Reading a Nanobody's Edits Against an Oscillospiraceae SufBD Protein

The target is a SufBD protein from Oscillospiraceae, and the sequence shown may be one domain of it.

Target sequence: MRGRAMTPVTQPELARLLEGLRDRNAAEGYACLKQLLAESGRTAAVYPHWDALIALTEEESAYLRARGLLLLAANARWDTENRLDRDLERLLAHLTDKKPTVARQFLAALPQVAQARPDLAPRIRQALLCADTSAYPDSTRPLVEKDLRAALNALQTPAG

Starting binder, a nanobody (VHH), with both chains numbered sequentially from their first residue: QVQLVESGGGSVQAGGSLRLSCVASGDISSIYTMGWFRQAPGKEREGVAALNTRDGSTYYADSVKGRFTVSLDNAKNTVYLQMNSLKPEDTALYYCAATEVEDVDPFDPEFFPYWGQGTQVTVSA

Every structure here is predicted, and the binding outcomes are computed from those predicted interfaces, not measured, so whether any design really binds is unknown.

1. Two swaps meet in the binder's CDR3 loop: V104T and D105H. Would this mutant bind the target any differently from the starting design?
Prediction: yes, more weakly. The starting design stands. V104T trades a greasy side chain for a polar one, and D105H removes an acid. Neither the old nor the new model places these residues dependably against the target, so the contacts cannot say why the mutant falls behind.

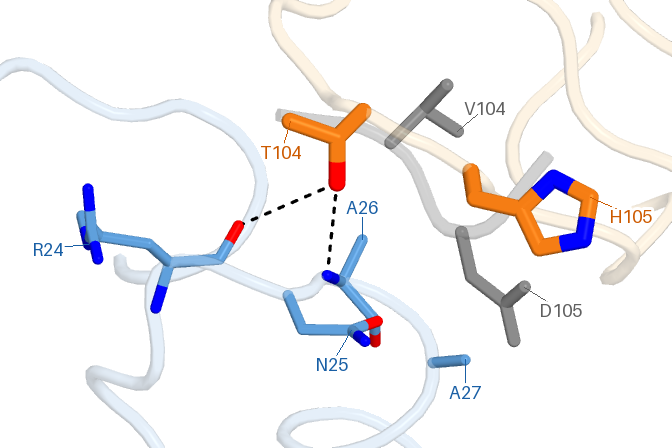
Close-up of V104T and D105H, with the old binder laid onto the new pose and the target's R24, N25, A26 and A27 drawn; the old side chains are gray, the new ones orange and the target's residues blue. Here and below, any dashes link polar atoms that lie close in one sampled model; the discussion ignores those that don't recur across predictions.

2. Next come V104Y and P113S, again both in CDR3 and again made on the starting design. Is it true that this pair would leave binding to the target unaffected?
Prediction: no, binding would drop. The starting design stays in place. V104Y brings a large aromatic ring, while P113S replaces a rigid proline with a small polar residue. Once more neither model gives a trustworthy placement, so the reason stays open.

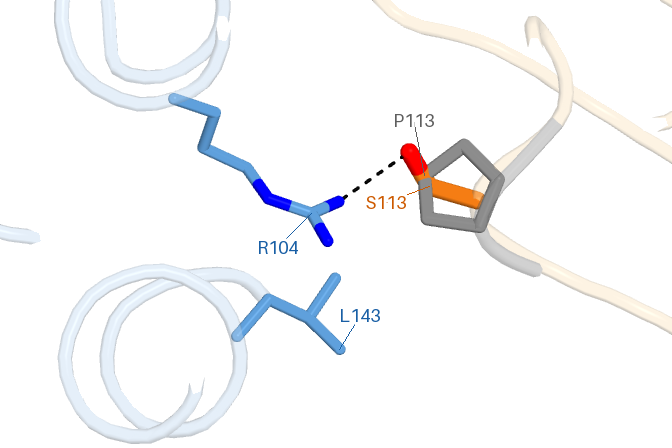
Close-up of P113S, with the old binder laid onto the new pose and the target's R104 and L143 drawn.

3. V101I and P113L both put larger aliphatic side chains into CDR3. Up, down or flat: how does this mutant's binding move?
Prediction: up. Both swaps are carried forward, and this mutant becomes the current lead. The starting model had no dependable contacts to compare. Now I101 sits against the target's Y30 and Y63, and L113 covers A26, A27, Y30 and Y63. Greasy side chains probably suit this largely nonpolar patch, though the pair was tried together and the credit cannot be divided.

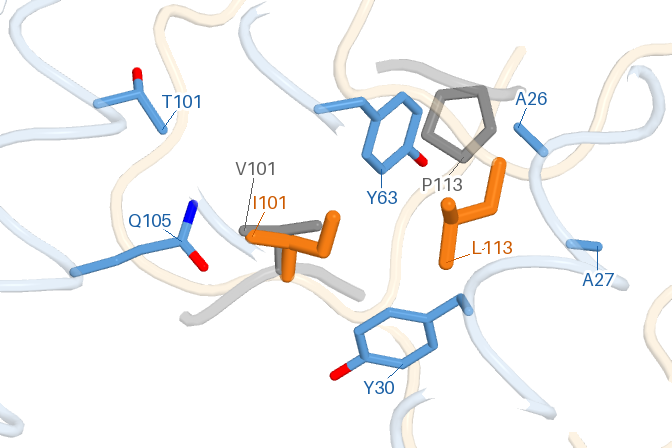
Close-up of V101I and P113L, with the target's A26, A27, Y30, Y63, T101 and Q105 drawn.

4. The current lead now takes F111M and L113P in CDR3, the second of which restores the original proline. How should this mutant rank against the lead?
Prediction: far below it. The lead is unchanged. There, F111 rests on the target's A62, Y63 and T101, and L113 on A26, A27, Y30 and Y63. With M111 and P113 the model no longer finds a dependable pose. Losing an aromatic ring and a greasy side chain together is a likely cause, but the two losses cannot be separated.

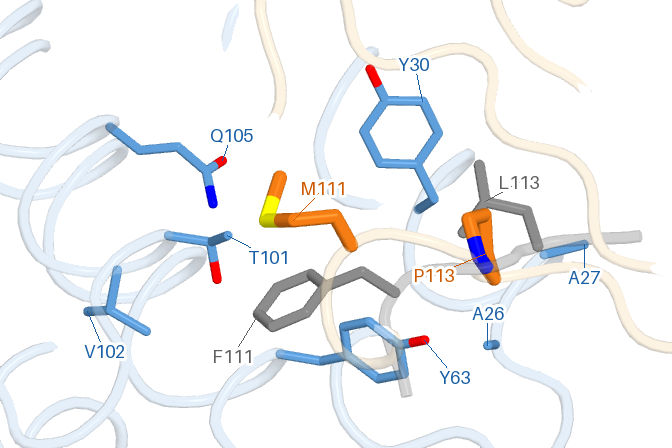
Close-up of F111M and L113P, with the target's A26, A27, Y30, Y63, T101, V102 and Q105 drawn.

5. Three CDR3 swaps arrive at once: D103Y, F107L and F112W. Following them, how does the binder compare with the current lead?
Prediction: it binds far better. All three are carried forward. D103 had paired its charge with the target's R104; Y103 gives up that salt bridge but lies against R104, A108 and D147. L107 only grazes S139, where F107 had no lasting contact, and W112 touches Y63 lightly, much as F112 did. Elsewhere, I101 gains Q105 but loses Y63, D105 reaches T140, F111 adds A66, and E110 loses its contacts with A62. The broader surface under Y103 may help, but no single swap is isolated.

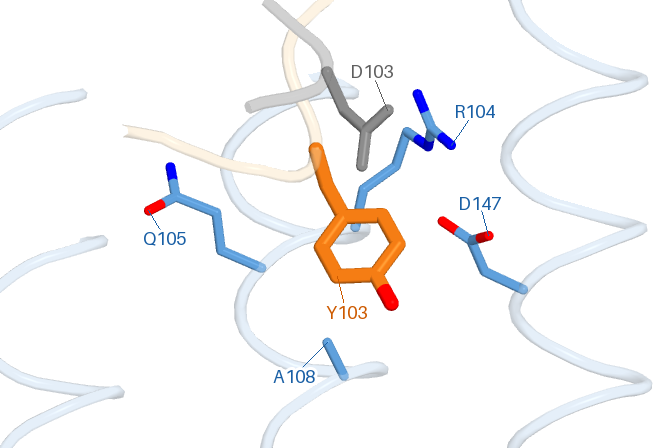
Close-up of D103Y, with the target's R104, Q105, A108 and D147 drawn.

6. Consider Y103P with E110G, both in CDR3. Would this mutant bind any differently from the current lead?
Prediction: yes, much more weakly. The lead keeps its place. In it, Y103 covers the target's R104, A108 and D147, while E110 leans on Y63 and forms a salt bridge with K99. The mutant has no dependable pose. Proline and glycine cannot supply the lost ring or charge, which probably matters, though either swap could be the main culprit.

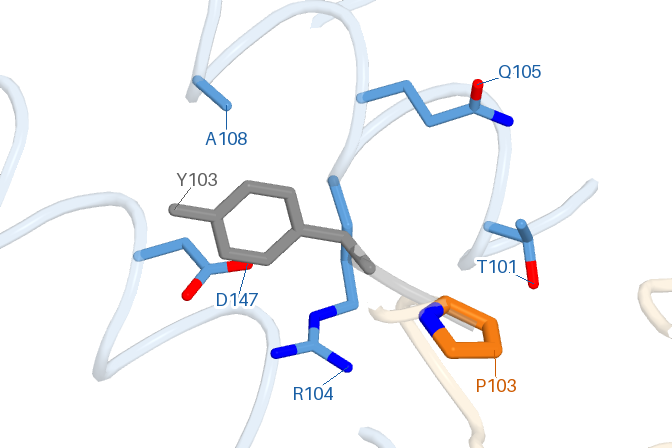
Close-up of Y103P, with the mutant laid onto the earlier design's pose and the target's T101, R104, Q105, A108 and D147 drawn.

7. Now pair Y59T, in CDR2, with E100T, in CDR3. Is it true that binding would be unaffected?
Prediction: no, it would drop a long way. The lead stands. Position 59 only brushes the target's S139, before and after. E100 had pressed on Y30 and paired its charge with K34; T100 loses that salt bridge and touches Y30 only lightly. I101 also lets go of Q105. Threonine carries no charge to answer K34, a plausible reason for the fall, although Y59T came along with it.

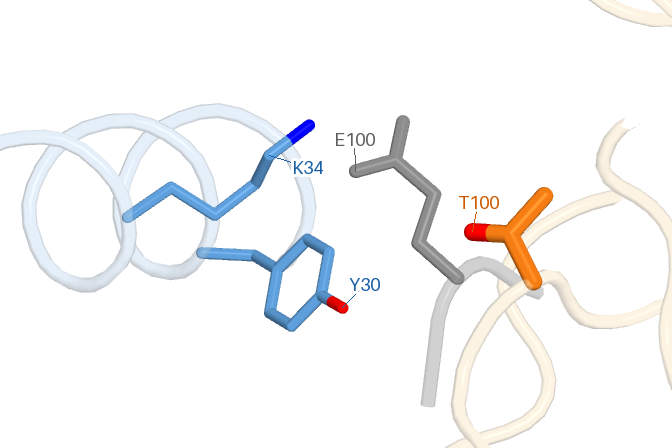
Close-up of E100T, with the target's Y30 and K34 drawn.

8. Y103W and V104Y enlarge two neighboring CDR3 side chains. Up, down or flat?
Prediction: down, and by a lot. The lead remains. W103 keeps the target's R104 and A108, gains Q105 and gives up D147. V104 had lightly touched T101 and R104; Y104 instead makes a hydrogen bond from its backbone to R104. These contacts look respectable, so they do not explain the size of the drop.

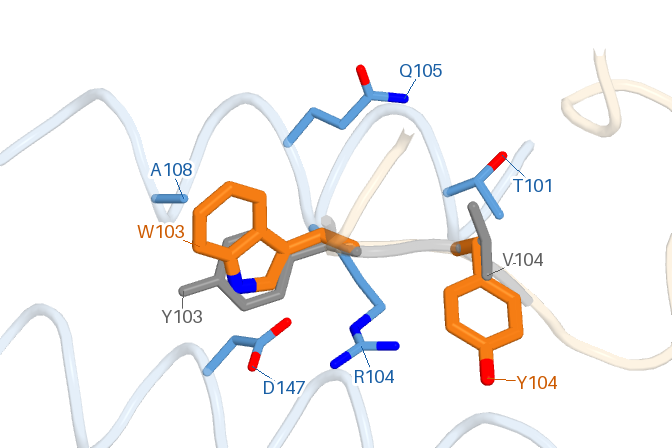
Close-up of Y103W and V104Y, with the target's T101, R104, Q105, A108 and D147 drawn.

9. L107F and D108S are next, both in CDR3, with L107F restoring the original residue. Where does this mutant rank against the current lead?
Prediction: far below it. The lead is kept. L107's slight touch on the target's S139 disappears, and so does the salt bridge between D108 and K99. The whole pose shifts, and F111 loses its backbone hydrogen bond to Y63. Serine cannot replace the acid's charge beside K99, which may contribute, but the paired swap and the shift blur the cause.

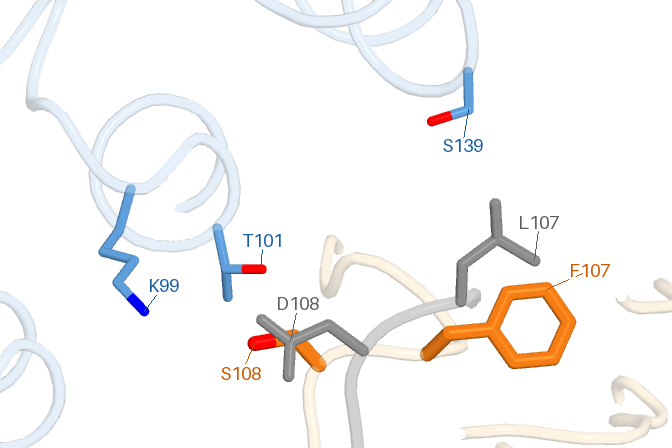
Close-up of L107F and D108S, with the target's K99, T101 and S139 drawn.

10. Attention moves to CDR1, with I28T and T33Y. How does the binder compare with the current lead after these swaps?
Prediction: it binds better. Both are carried forward. Yet neither position has a lasting contact with the target, before or after, and the only listed change is that D105 loses T140. The contacts do not account for the gain.

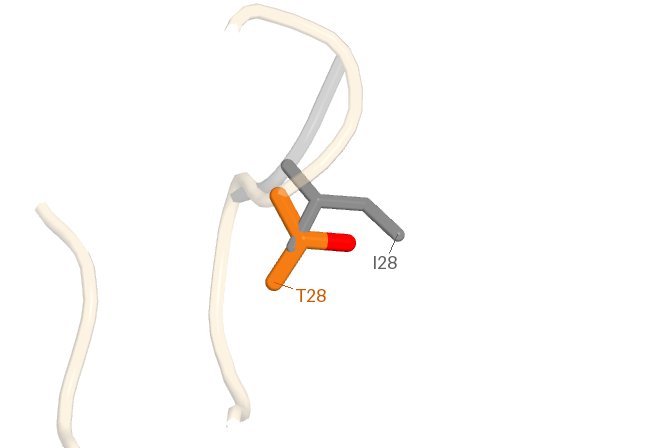
Close-up of I28T, where no target residue lies close enough to be drawn.

11. Y103D and F111H change two CDR3 aromatics, the first restoring the original acid. Would this mutant bind any differently from the lead?
Prediction: yes, far more weakly. The lead holds. Y103 had covered the target's R104, Q105 and A108. F111 had reached A62, Y63, A66, T101 and V102, with a backbone hydrogen bond to Y63. The mutant has no dependable pose. More polar side chains probably fit the nonpolar surroundings of F111 poorly, but the swaps were not tested apart.

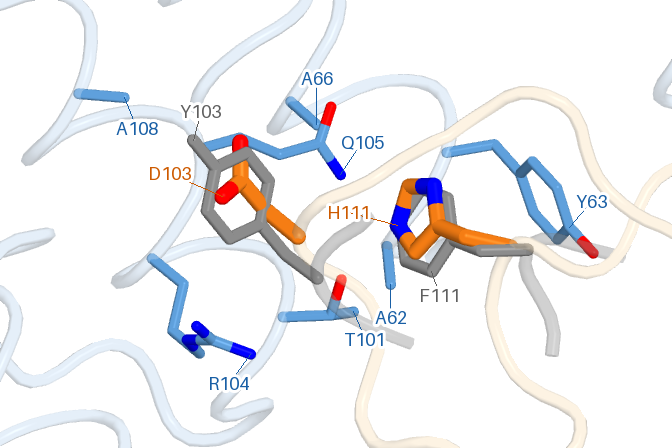
Close-up of Y103D and F111H, with the target's A62, Y63, A66, T101, R104, Q105 and A108 drawn.

12. T28I returns a CDR1 residue to its original identity, while E110L removes an acid from CDR3. Is it true that binding would stay the same?
Prediction: no, it would rise. Both swaps are carried forward, alongside the earlier Y33. Position 28 still has no lasting contact. E110 had rested on the target's Y63 and K99 and formed a salt bridge with K99; L110 drops the salt bridge, keeps both neighbors and adds A62. V104 gains a backbone hydrogen bond to R104, and F111 reaches Q105. Greasy contact may repay the lost charge here, though T28I came with it.

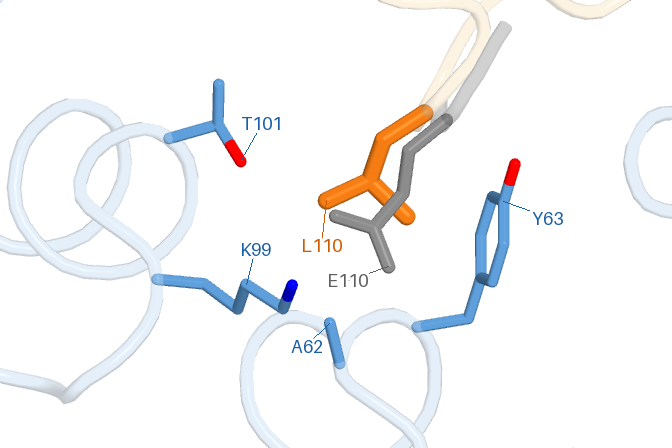
Close-up of E110L, with the target's A62, Y63, K99 and T101 drawn.

13. Take Y103R and F111G, both in CDR3. Up, down or flat?
Prediction: down. The lead stays. R103 makes many contacts: it touches the target's R104, Q105, A108 and D147, forms a salt bridge with D147 and adds hydrogen bonds to T101 and R104. It also places like charge near R104. G111 keeps only the backbone hydrogen bond to Y63, losing all of F111's side-chain contacts. New contacts from D108 to K99 and from W112 to Y63 do not rescue the mutant. The missing ring is a likely cost, but not an isolated one.

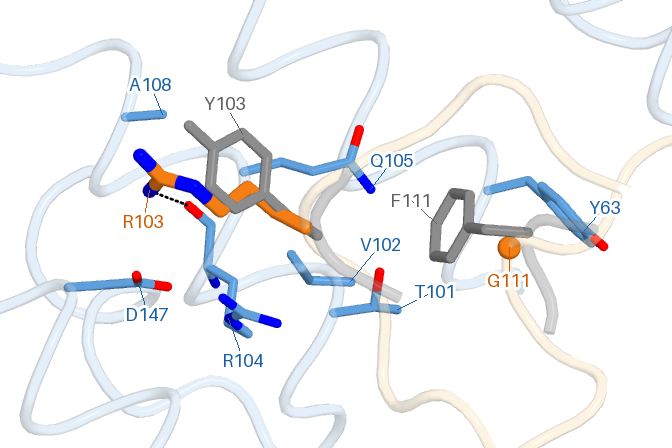
Close-up of Y103R and F111G, with the target's Y63, T101, V102, R104, Q105, A108 and D147 drawn.

14. I101D and Y103I alter two CDR3 contact positions. How should this mutant rank against the current lead?
Prediction: far below it. The lead is retained. I101 had sat against the target's Y30 and Q105, and Y103 against R104, Q105 and A108; now no dependable pose remains. An acid at 101 gives up greasy contact, and isoleucine at 103 gives up an aromatic ring. Either loss, or both, could be responsible.

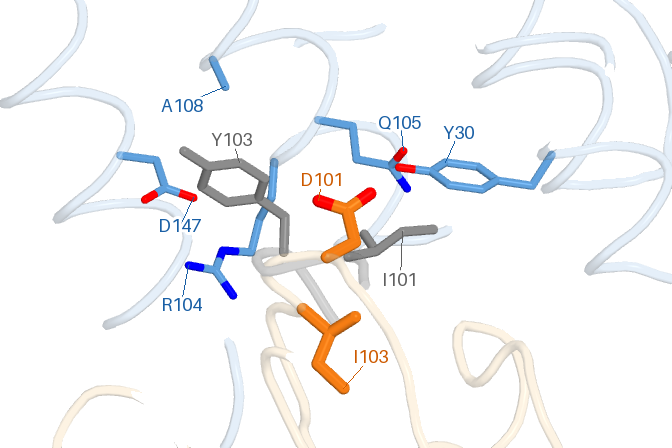
Close-up of I101D and Y103I, with the mutant laid onto the earlier design's pose and the target's Y30, R104, Q105, A108 and D147 drawn.

15. Finally, I101L and L110F exchange greasy CDR3 side chains for other greasy ones. How does the binder compare with the lead?
Prediction: it binds far worse. The lead survives. L101 keeps the target's Y30 but loses Q105, while F110 keeps A62, Y63 and K99. P106 gains L143 and D108 a salt bridge with K99, but F111 loses V102, and both L113 and Y114 lose A27. Shape may matter as well as greasiness, though the pair does not show at which position.

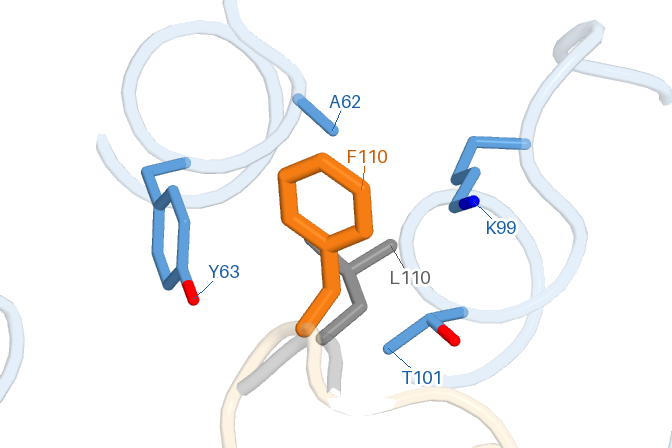
Close-up of L110F, with the target's A62, Y63, K99 and T101 drawn.

The overall best is the mutant from paragraph 12, predicted to bind far better than the starting design: QVQLVESGGGSVQAGGSLRLSCVASGDISSIYYMGWFRQAPGKEREGVAALNTRDGSTYYADSVKGRFTVSLDNAKNTVYLQMNSLKPEDTALYYCAATEIEYVDPLDPLFWLYWGQGTQVTVSA

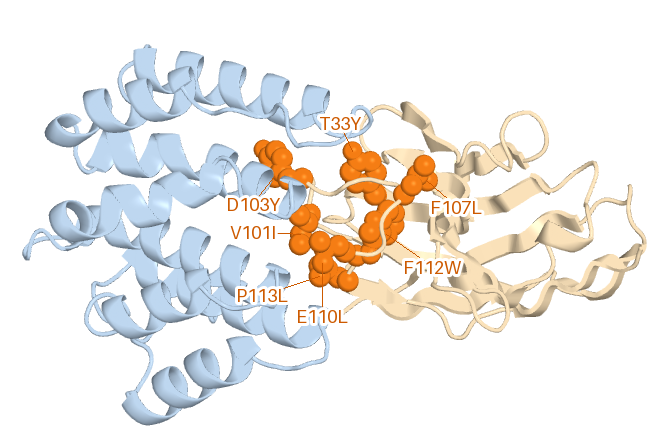
The whole final complex, with the target pale blue, the binder pale orange and the side chains that differ from the start shown as orange spheres.

What does this target want from a binder? The predictions favor a CDR3 that combines greasy, aromatic and charged contacts. F111 is the broadest anchor, spanning the target's A62, Y63, A66, T101, V102 and Q105; mutants with methionine, histidine or glycine there all fell behind. Y103 suits the R104, Q105 and A108 surface, and no replacement tried in its place, whether P, W, D, R or I, came out ahead. I101 and L113 favor aliphatic contact around Y30, with L113 also covering A26 and A27. L110 does the same beside A62, Y63 and K99. E100 offers a negative charge to K34 and is worth keeping.

The predictions advise against proline at 103 or 113, glycine at 110 or 111, and an acid at 101. They also caution against assuming that a bigger side chain, or one more salt bridge, must help. These lessons keep their doubt, because every mutant combined swaps. The value of Y33 remains unexplained, position 28 is undecided, and D108's pairing with K99 is absent from the final model.